# Design review: a minibinder for lipid II:glycine glycyltransferase

The target was lipid II:glycine glycyltransferase from Exiguobacterium, possibly a single domain of it.

Target sequence: MRRCIFVEDQLTWASLVENKSLDIFYSYEYVHLNARTDEAAGLIYFQGASGELFYPFLKRRIFDTEYFDLITPYGYGGPEIIGELTSEELTDAKRSFRQWAMRQKIVSELIRFNPLTENHKRVADWTKTEFIRHTTSIDLRPSVEEIMQTFHKKNRSMIRKSLASELTVRRGSKEDLPTFIRLYYQTMDRKDASSHYYFTTEYFEQLFQPTELCEPLLLIAEWQGEAVGGYFVLLGNEYAHGHLIGCQRDEHKLFPNQRLEYEAILHSKSAGMVEQHLGGGYKERDSLFESKCRYTGYRMFEYHQGKTILLPHVYEQLCQRYGSDEATNYFPEYRYQETVLAT

Starting binder sequence: MSREERSKRLSFRVLEALLDRVDADVTYEYEEVSGFLSPDGDRVAFVAKVFKYDPERGEVRLIKTHALNDRGVLAIYEGDADLEEVLRVMFA

Backbone model:
């Protein structure tokens, strides 16, 4: 009978994901990069007769207690099936995982599913899924000319003006990271972004290192010898992710933001990517999401979450002790005050 | 084939062999698996801790520890094992 294998070390993890058609979020390096000091990267692996399941997570201690919870690292993740698993095999994997989770004193599990792979559909018995919001992506299969025809007309016009300008775009190196970080922080300041988006210098340095599942692509837009924008793109097996972008305020109508998106399409398409995922907004159909849709012709994908209470009595006790007096839909409820303090 | 690619293939073969040996046993609930390199980086070993439900205690318990190295040396311990001692055996 097959059973789950829990893995925490880099060597075993790398051996399991080697040559698998997994997205960027499934490498040891990506999960570990997104772990805070008190969080630990982990992987659940299950091998069926004709398929495999990979489930990376962060294991987090709950305050000063002996209990833990699981969360998907920044980005997407959750159980992903390569090949085919039967319903019986998936039931066996879920049971085995839950036995491990109970022994580890894991109270709850929050999964952020991948909109592009739609893994929430293939693992529907693992957890109850909930639609959260749409994301959008540029189809890279057509020619560049065809892709540009799906852009909103103003975006096309801005890109053409940028191409006719003296603005240049080049592939950046590690030496460009300090400049990119400043541009990115300036952009986050202008957007009044939450503290969750202010990544450390170490984060960017490690993100720039290739993994078994990810090739980093940094693009730098320059004008008159000065960097005026940058775009950090993550190239997976099939999907490019427009991960982080930062630009100076465009005082000279150079359109560095639109130009960088165009250049990213060229590089991602040349690298064999079939999708350039732009993600979603902060809320369903907000202005940020609408701006992304101006590149995609409103091609929509669904971001889902999975929310599981694994130890109900402990969950209730934690919510009574650490929860808010205010009713909330936040999951897990006992962490709601963390979001209030972080904003 | 690069040296790094050969090392990765060796690691996967040893891991797969270990997992096959554990699968030959009676039903377990789950495993915890870790991989280790020798100090010089030339050798590899994997350790699998095997957990089973104990109906007398009403809990899941560690019942066996298996270790296998790149030279085919297999060690099996009842319950938990001192990792330092296991690795001395694996990399002797």
């Amino acid at each position: 009978m097959r059973r789950c294998i829990f893995v925490e070390d880099q060597l075993t993890w790398a051996s399991l994901v080697e040559n698998k058609s997994l997205d960027i979020f499934y490498s040891y390096e990506y999960v570990h990069l997104n772990a805070r000091t008190d969080e630990a990267a982990g992987l659940i692996y299950f091998q069926g007769a004709s398929g495999e399941l990979f489930y990376p997570f962060l294991k987090r201690r709950i305050f000063d207690t002996e209990y833990f919870d699981l969360i998907t690292p920044y980005g997407y993740g959750g159980p992903e099936i390569i090949g085919e698993l039967t319903s019986e095999e998936l039931t066996d994997a879920k049971r085995s995982f839950r036995q491990w989770a109970m022994r580890q004193k894991i109270v709850s599990e929050l999964i952020r599913f991948n909109p592009l792979t739609e893994n929430h559909k293939r693992v529907a018995d693992w957890t109850k899924t909930e639609f959260i919001r749409h994301t959008t992506s540029i189809d890279l299969r057509p020619s560049v000319e065809e892709i540009m025809q799906t852009f909103h007309k103003k975006n096309r016009s801005m890109i053409r003006k940028s191409l006719a300008s003296e603005l240049t775009v080049r592939r950046g190196s590690k030496e460009d990271l300090p400049t990119f970080i400043r541009l990115y922080y300036q952009t986050m300041d202008r957007k009044d972004a939450s503290s969750h988006y202010y990544f450390t210098t170490e984060y960017f340095e490690q993100l720039f290192q290739p993994t078994e599942l990810c090739e980093p692509l940094l693009l730098i837009a320059e004008w008159q010898g000065e960097a005026v924008g940058g775009y950090f793109v993550l190239l997976g097996n099939e999907y490019a992710h427009g991960h982080l972008i930062g630009c100076q305020r465009d005082e000279h109508k150079l359109f560095p933001n639109q130009r960088l998106e165009y250049e990213a399409i060229l590089h991602s398409k040349s690298a064999g990517m079939v999708e350039q995922h732009l993600g979603g907004g902060y809320k369903e159909r907000d202005s940020l999401f609408e701006s992304k849709c101006r590149y995609t012709g409103y091609r929509m994908f669904e971001y889902h979450q999975g929310k599981t209470i694994l130890l109900p009595h402990v969950y209730e006790q934690l919510c009574q002790r650490y929860g808010s007096d205010e009713a909330t839909n936040y999951f897990p409820e006992y962490r709601y005050q963390e979001t209030v303090l972080a904003t | 084939m690069s040296r790094e690619e050969r090392s990765k293939r060796l690691s996967f073969r040893v891991l797969e062999a270990l997992l096959d040996r554990v699968d030959a046993d009676v039903t377990y609930e789950y495993e915890e698996v870790s991989g280790f390199l020798s100090p010089d980086g030339d050798r590899v070993a994997f350790v699998a801790k095997v957990f089973k439900y104990d109906p007398e205690r009403g809990e899941v318990r560690l019942i066996k520890t298996h270790a296998l190295n790149d030279r085919g040396v297999l060690a099996i311990y009842e319950g938990d094992a001192d990792l330092e001692e296991v690795l001395r055996v694996m990399f002797a």

Every structure and every effect on binding described here was predicted by computation, and none was measured.

## Step 1: L15F and V60I

Binder Leu15, in helix 1, lay against target Thr12 and Leu16. Binder Val60, in strand 3, touched target Gln99 and Arg103 and hydrogen-bonded to that arginine through its backbone. The pair was computed to be strongly unfavorable, and the starting design remained the running best. The variant could not be placed reliably on the target. Both substitutions added bulk, so crowding was plausible, but neither could be singled out.

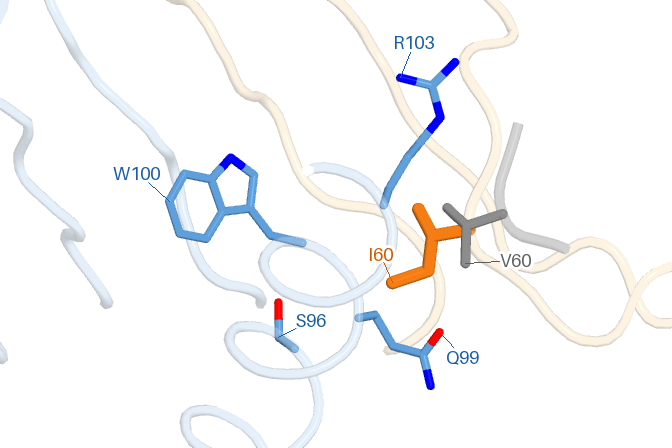
V60I laid onto the earlier design's pose, with the old side chain gray, the new one orange, and target Ser96, Gln99, Trp100 and Arg103 blue. Throughout, dashed lines are the polar contacts of just the one model drawn; the text goes by what most predictions agree on, which may be fewer bonds.

## Step 2: V22Y, D23E, S34R and F46W

In the binder's helix, Val22 grazed target Arg3, and Asp23 formed salt bridges with target Arg2 and Arg3. On its strands, Ser34 brushed target Asp9 and Thr12, and Phe46 rested on target Leu11 and Thr12. This set was computed to be highly unfavorable and was dropped. Tyr22 made a backbone hydrogen bond to Arg3, Glu23 bridged only to Arg2, Arg34 leaned on Asp9, and Trp46 kept the old partners. These modest shifts did not explain so large a penalty.

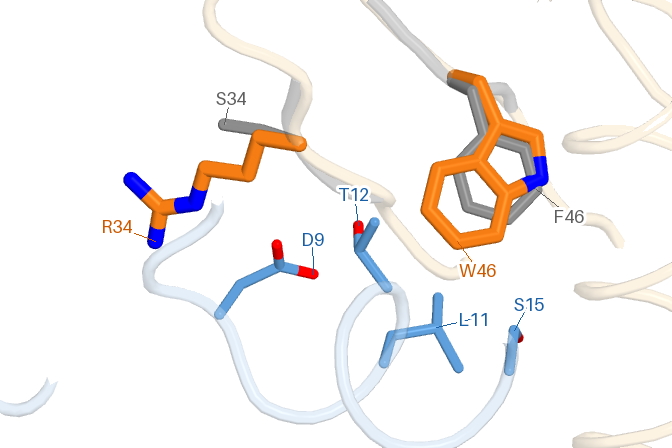
F46W and S34R beside target Asp9, Leu11, Thr12 and Ser15.

## Step 3: L37F

Binder Leu37, in strand 1, sat against target Leu11. Phenylalanine here was computed to be favorable, and the variant became the running best. The ring kept the same partner, probably covering the leucine with a broader nonpolar face. Elsewhere, binder Asp20 gained a salt bridge to target Arg2, and binder Tyr28 a backbone hydrogen bond to target Arg3.

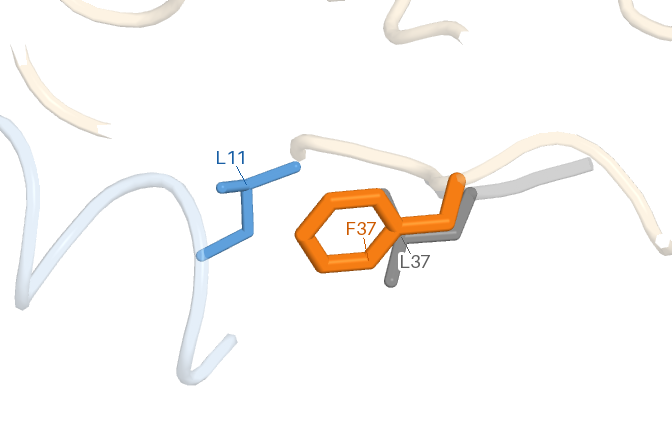
L37F next to target Leu11.

## Step 4: Y30D

The ring of binder Tyr30, in strand 1, packed against target Gln99 and Trp100. Its replacement was computed to be strongly unfavorable and was not kept. Asp30 still touched Trp100, and both it and binder Glu32 formed salt bridges with target Arg103, while binder Val60 lost its hydrogen bond to that arginine. The new charge pairs apparently could not repay the loss of aromatic packing.

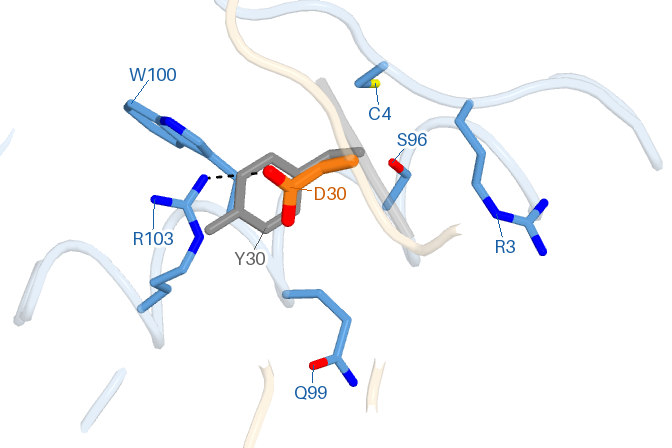
Y30D among target Cys4, Ser96, Gln99, Trp100 and Arg103.

## Step 5: V33D

Binder Val33, in strand 1, touched target Ile5 and paired backbone to backbone with target Phe6. The substitution was computed to be very unfavorable, leaving the running best unchanged. No dependable bound arrangement emerged. Aspartate is a poor strand former and would put a charge against a nonpolar side chain, either of which could have undermined the pairing.

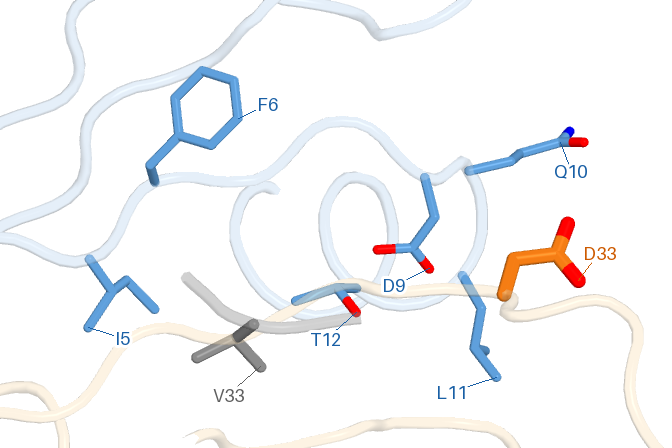
V33D laid onto the earlier design's pose, near target Ile5, Phe6, Asp9 and Thr12.

## Step 6: L19P, Y28Q, F37Y and F51L

Binder Leu19, in the helix, contacted target Ile5, and binder Tyr28, in a loop, lay against target Arg3 with a backbone hydrogen bond. On the binder's strands, Phe37 met target Leu11 and Phe51 met target Arg103. Together the substitutions were computed to be heavily unfavorable and were discarded. The binder's position became uncertain. Proline, which interrupts helical hydrogen bonding, was the likeliest cause, though it was not tested alone.

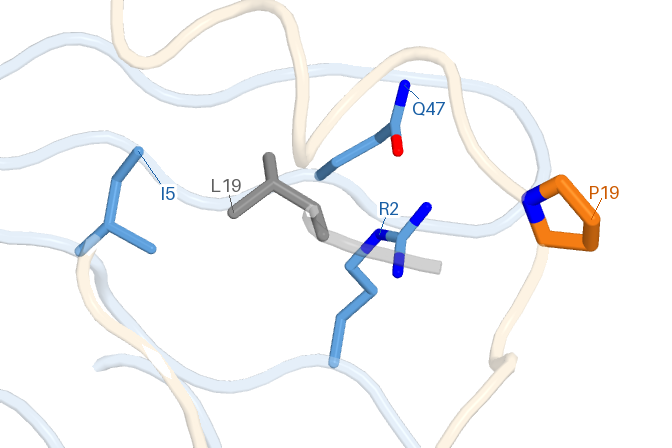
L19P laid onto the earlier design's pose, with target Arg2, Ile5 and Gln47.

## Step 7: K8R, D23A, E32I and G35S

From the binder's helix, Lys8 formed salt bridges with target Glu18 and Glu212, and Asp23 with target Arg2. In strand 1, Glu32 touched target Phe6, and the Gly35 backbone hydrogen-bonded to target Asp9 and Thr12. Computed to be strongly unfavorable, this combination was also set aside. It gave no trustworthy model of the complex. Removing a charge pair or adding a side chain at the closely held glycine might have been responsible.

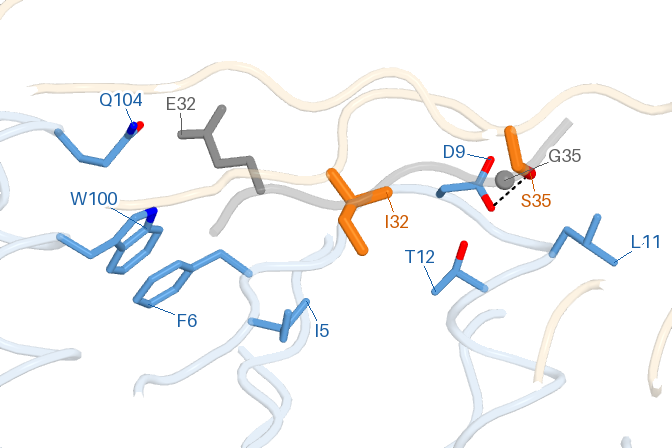
E32I and G35S with target Phe6, Asp9, Thr12, Trp100 and Gln104.

## Step 8: S11L and V33F

Binder Ser11, in the helix, only skimmed target Leu11 and Ser15, while binder Val33 lay on target Ile5 and paired with target Phe6. The result was computed to be unfavorable by a wide margin, and neither substitution was kept. The new leucine packed against target Leu11, and Phe33 preserved the valine's contacts. However, binder Asp20 and Asp23 lost their salt bridges to target Arg2, while binder Glu31 gained one to target Arg3, suggesting that the extra bulk had shifted the fit.

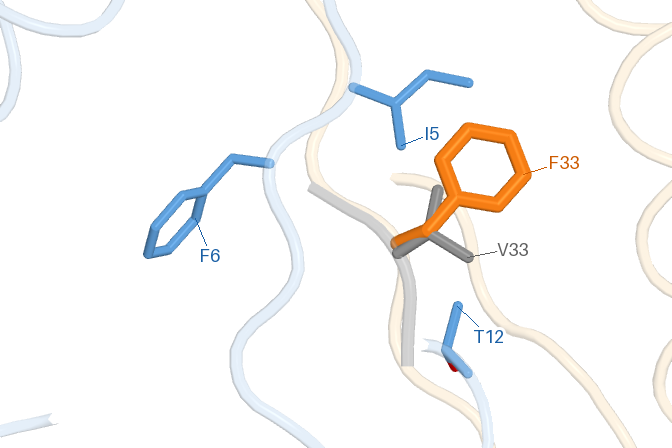
V33F beside target Ile5, Phe6 and Thr12.

## Step 9: E29D and E31L

In strand 1, binder Glu29 touched target Gln99 and made a backbone hydrogen bond to target Ser96. Binder Glu31 paired with the backbone of target Cys4 and Phe6 and lay against target Ile5. These substitutions were computed to be favorable and joined L37F in the running best. Asp29 and Leu31 retained all those contacts. Leucine plausibly suited the nonpolar Ile5 better than a charged side chain had, although the shorter acid may also have contributed.

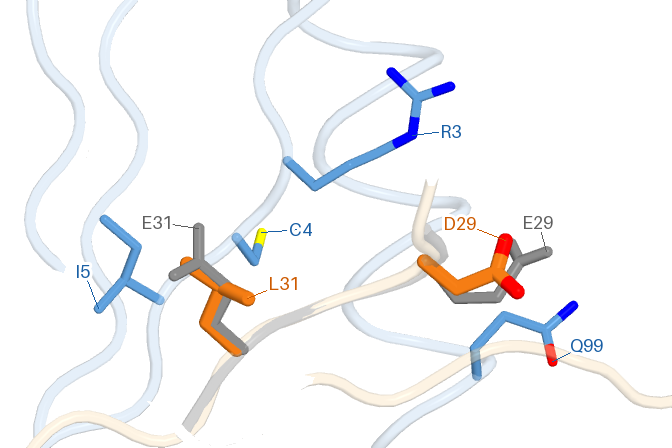
E29D and E31L with target Arg3, Cys4, Ile5 and Gln99.

## Step 10: D20N, Y30M, L31F and F51Y

Binder Asp20, in the helix, formed a salt bridge with target Arg2. On the binder's strands, Tyr30 contacted target Phe6, Gln99 and Trp100, Leu31 lay on target Ile5, and Phe51 on target Arg103. The group was computed to be strongly unfavorable and was rejected. Asn20 had no lasting contact, and Met30 reached only Trp100. Phe31 kept its contacts and added target Arg3, while Tyr51 stayed on Arg103. Losing the ring at position 30 probably mattered, as in step 4.

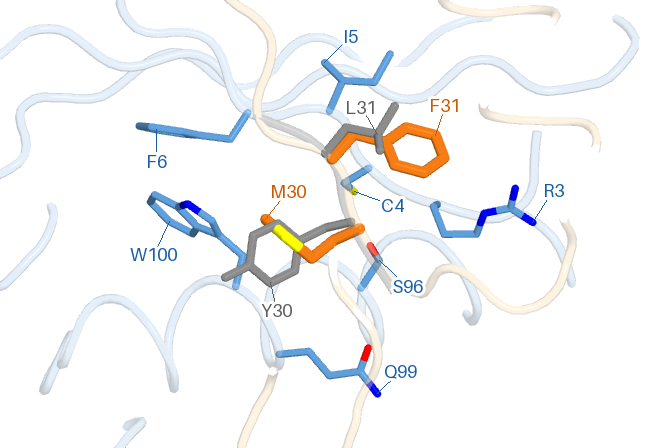
Y30M and L31F among target Arg3, Ile5, Phe6, Gln99 and Trp100.

## Step 11: L15F

Binder Leu15, resting on target Thr12 and Leu16, was now changed alone. The effect was computed to be about neutral, so leucine stayed. Phe15 kept both partners and also reached target Ile5 and Tyr45, but binder Val33 lost target Thr12 and binder Phe46 lost target Leu11. Gains and losses may have cancelled. This pointed to V60I, or the combination, as the trouble in step 1, though the surrounding sequence had since changed.

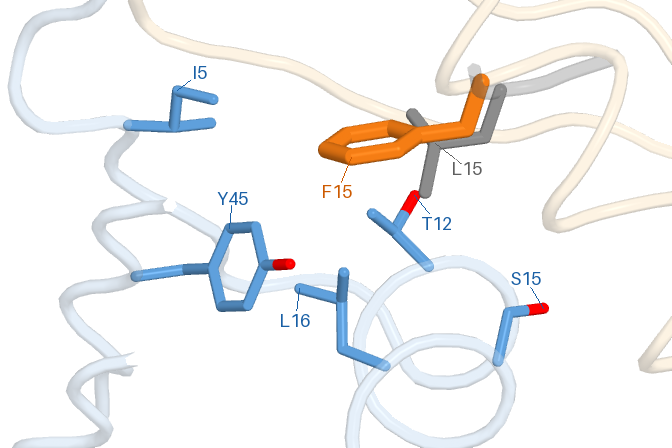
L15F near target Ile5, Thr12, Ser15, Leu16 and Tyr45.

## Step 12: F46M

Binder Phe46, in strand 2, covered target Leu11 and Thr12. Methionine was computed to make little difference and was not adopted. Met46 only grazed Thr12, while binder Ser11 and Phe12 settled against target Leu11 and Ser15, respectively. The ring seemed dispensable, perhaps because the helix made up for it.

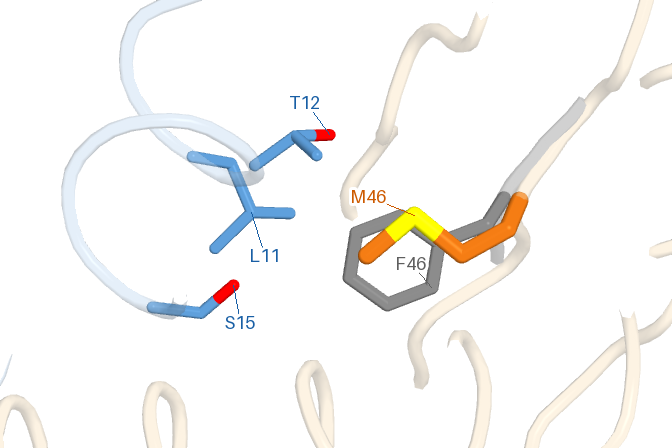
F46M beside target Leu11, Thr12 and Ser15.

## Step 13: S7I, F12K, E16Q and F36Y

In the binder's helix, Ser7 and Glu16 had no consistent target contact, and Phe12 brushed target Ser15. Binder Phe36, in strand 1, scarcely reached target Leu11. The set was computed to be favorable, and all four substitutions entered the running best. Ile7 remained out of steady contact, and the others touched only lightly: Lys12 on target Ser15, Glu18 and Asn19, Gln16 on target Arg3, and Tyr36 on target Leu11. Binder Val60 lost its hold on target Arg103. The contacts did not explain the gain, though lysine may have suited its polar, acidic surroundings.

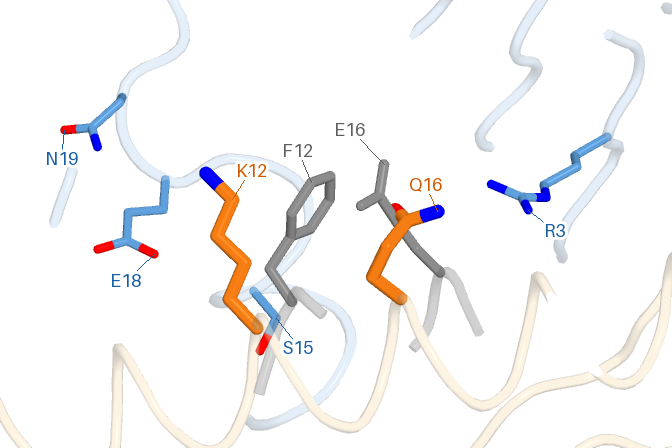
F12K and E16Q with target Arg3, Ser15, Glu18 and Asn19.

## Step 14: E32F

Binder Glu32 made only glancing contact with target Phe6, Trp100 and Gln104. Binding was computed to be essentially unchanged, and glutamate was retained. Phe32 packed against target Phe6 and Glu8, while the salt bridge from binder Asp20 moved from target Arg3 to Arg2. Extra nonpolar surface here apparently offered little net benefit.

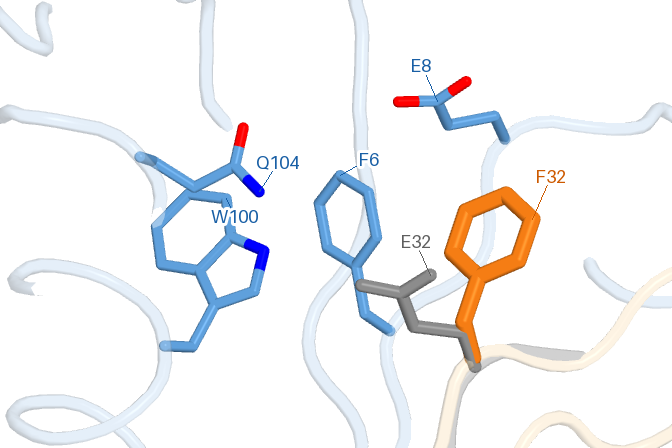
E32F among target Phe6, Glu8, Trp100 and Gln104.

## Step 15: L19Y and V33W

Binder Leu19 lay against target Arg3 and Ile5, and binder Val33 against target Ile5 and Thr12. Enlarging both was computed to be unfavorable, so the running best stood. Tyr19 contacted target Arg2, Ile5, Tyr45 and Gln47 and hydrogen-bonded to the Arg3 backbone, while Trp33 kept the valine's contacts. Binder Asp20 and Asp23 switched from target Arg3 to Arg2. Two large rings around Ile5 may have strained the fit despite the added contacts.

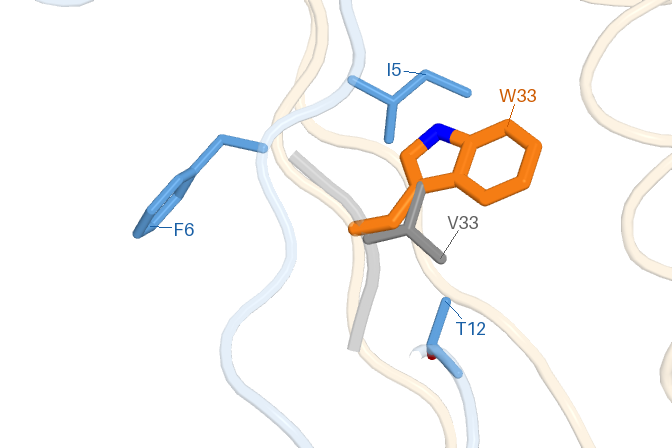
V33W next to target Ile5, Phe6 and Thr12.

## Step 16: D20V and V33E

Binder Asp20 formed a salt bridge with target Arg3, and binder Val33 sat on target Ile5 and Thr12. This pair was computed to be unfavorable and was not carried forward. Val20 made no stable contact, and binder Asp23 also lost Arg3. Glu33 preserved the packing and the backbone pairing with target Phe6. The cost could have come from the missing salt bridges, from a charge beside Ile5, or from both.

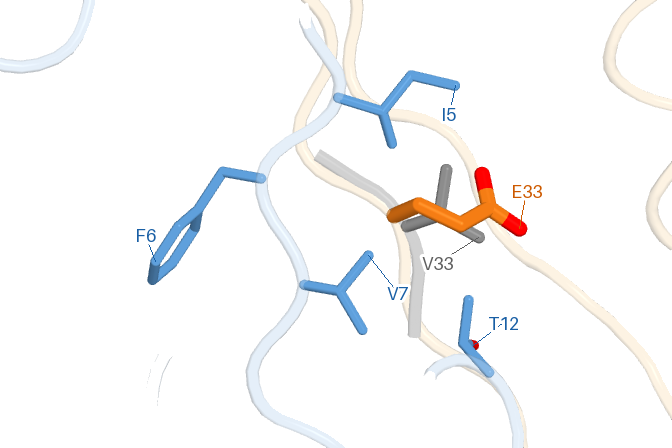
V33E with target Ile5, Phe6, Val7 and Thr12.

## Step 17: G35W and Y53T

The backbone of binder Gly35 hydrogen-bonded to target Asp9 and Thr12, and binder Tyr53, in strand 2, just reached target Gln99. The variant was computed to be highly unfavorable and was dropped. Trp35 pressed against target Asp9, Leu11 and Thr12 and hydrogen-bonded to Asp9 but no longer to Thr12. Thr53 hydrogen-bonded to Gln99, and binder Val44 lost target Leu11. The tryptophan probably obstructed a close approach that glycine allowed, though its effect was not isolated.

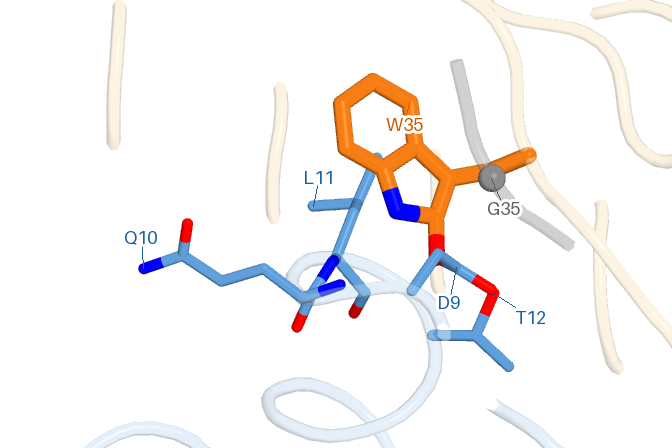
G35W beside target Asp9, Gln10, Leu11 and Thr12.

## The best design

The design from step 13 was the best overall, carrying S7I, F12K, E16Q, E29D, E31L, F36Y and L37F. It was computed to be far more favorable than the start, and its interface was predicted with confidence.

Final binder sequence: MSREERIKRLSKRVLQALLDRVDADVTYDYLEVSGYFSPDGDRVAFVAKVFKYDPERGEVRLIKTHALNDRGVLAIYEGDADLEEVLRVMFA

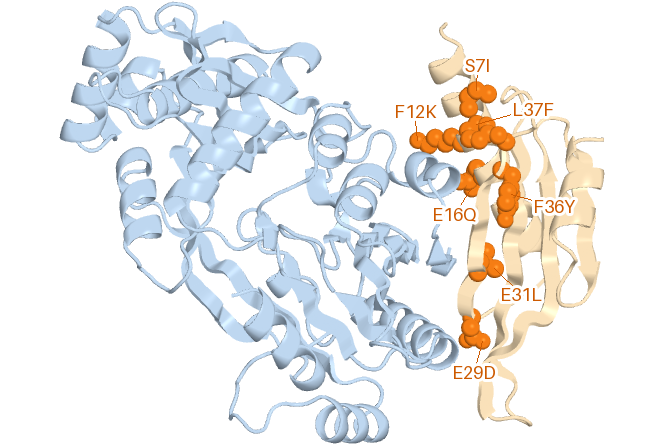
The whole final complex, with the target pale blue, the binder pale orange, and side chains that differ from the start as orange spheres.

## What this target wants from a binder

The predictions favored a binder strand paired with the backbone of target Cys4 and Phe6, presenting moderately sized aliphatic side chains, Leu31 and Val33, to target Ile5. Along that strand they favored an aromatic Tyr30 against target Phe6, Gln99 and Trp100, glycine at 35 beside target Asp9 and Thr12, and phenylalanine over leucine at 37, on target Leu11. The binder's helix added Leu15 on target Thr12 and Leu16, and Leu19 on target Arg3 and Ile5.

Complementary charges surrounded this core in the best model: binder Lys8 with target Glu18 and Glu212, binder Asp20 and Asp23 with target Arg3, and binder Asp29 with target Arg95. Their individual worth was not established.

The clearest things to avoid were aspartates at binder positions 30 and 33, each strongly unfavorable alone in the predictions. Variants with an aromatic residue or glutamate at 33, a side chain at 35, proline at 19 or isoleucine at 60 also fared poorly, though always alongside other substitutions. Phenylalanine at 15 or 32 and methionine at 46 were tolerated without predicted gain.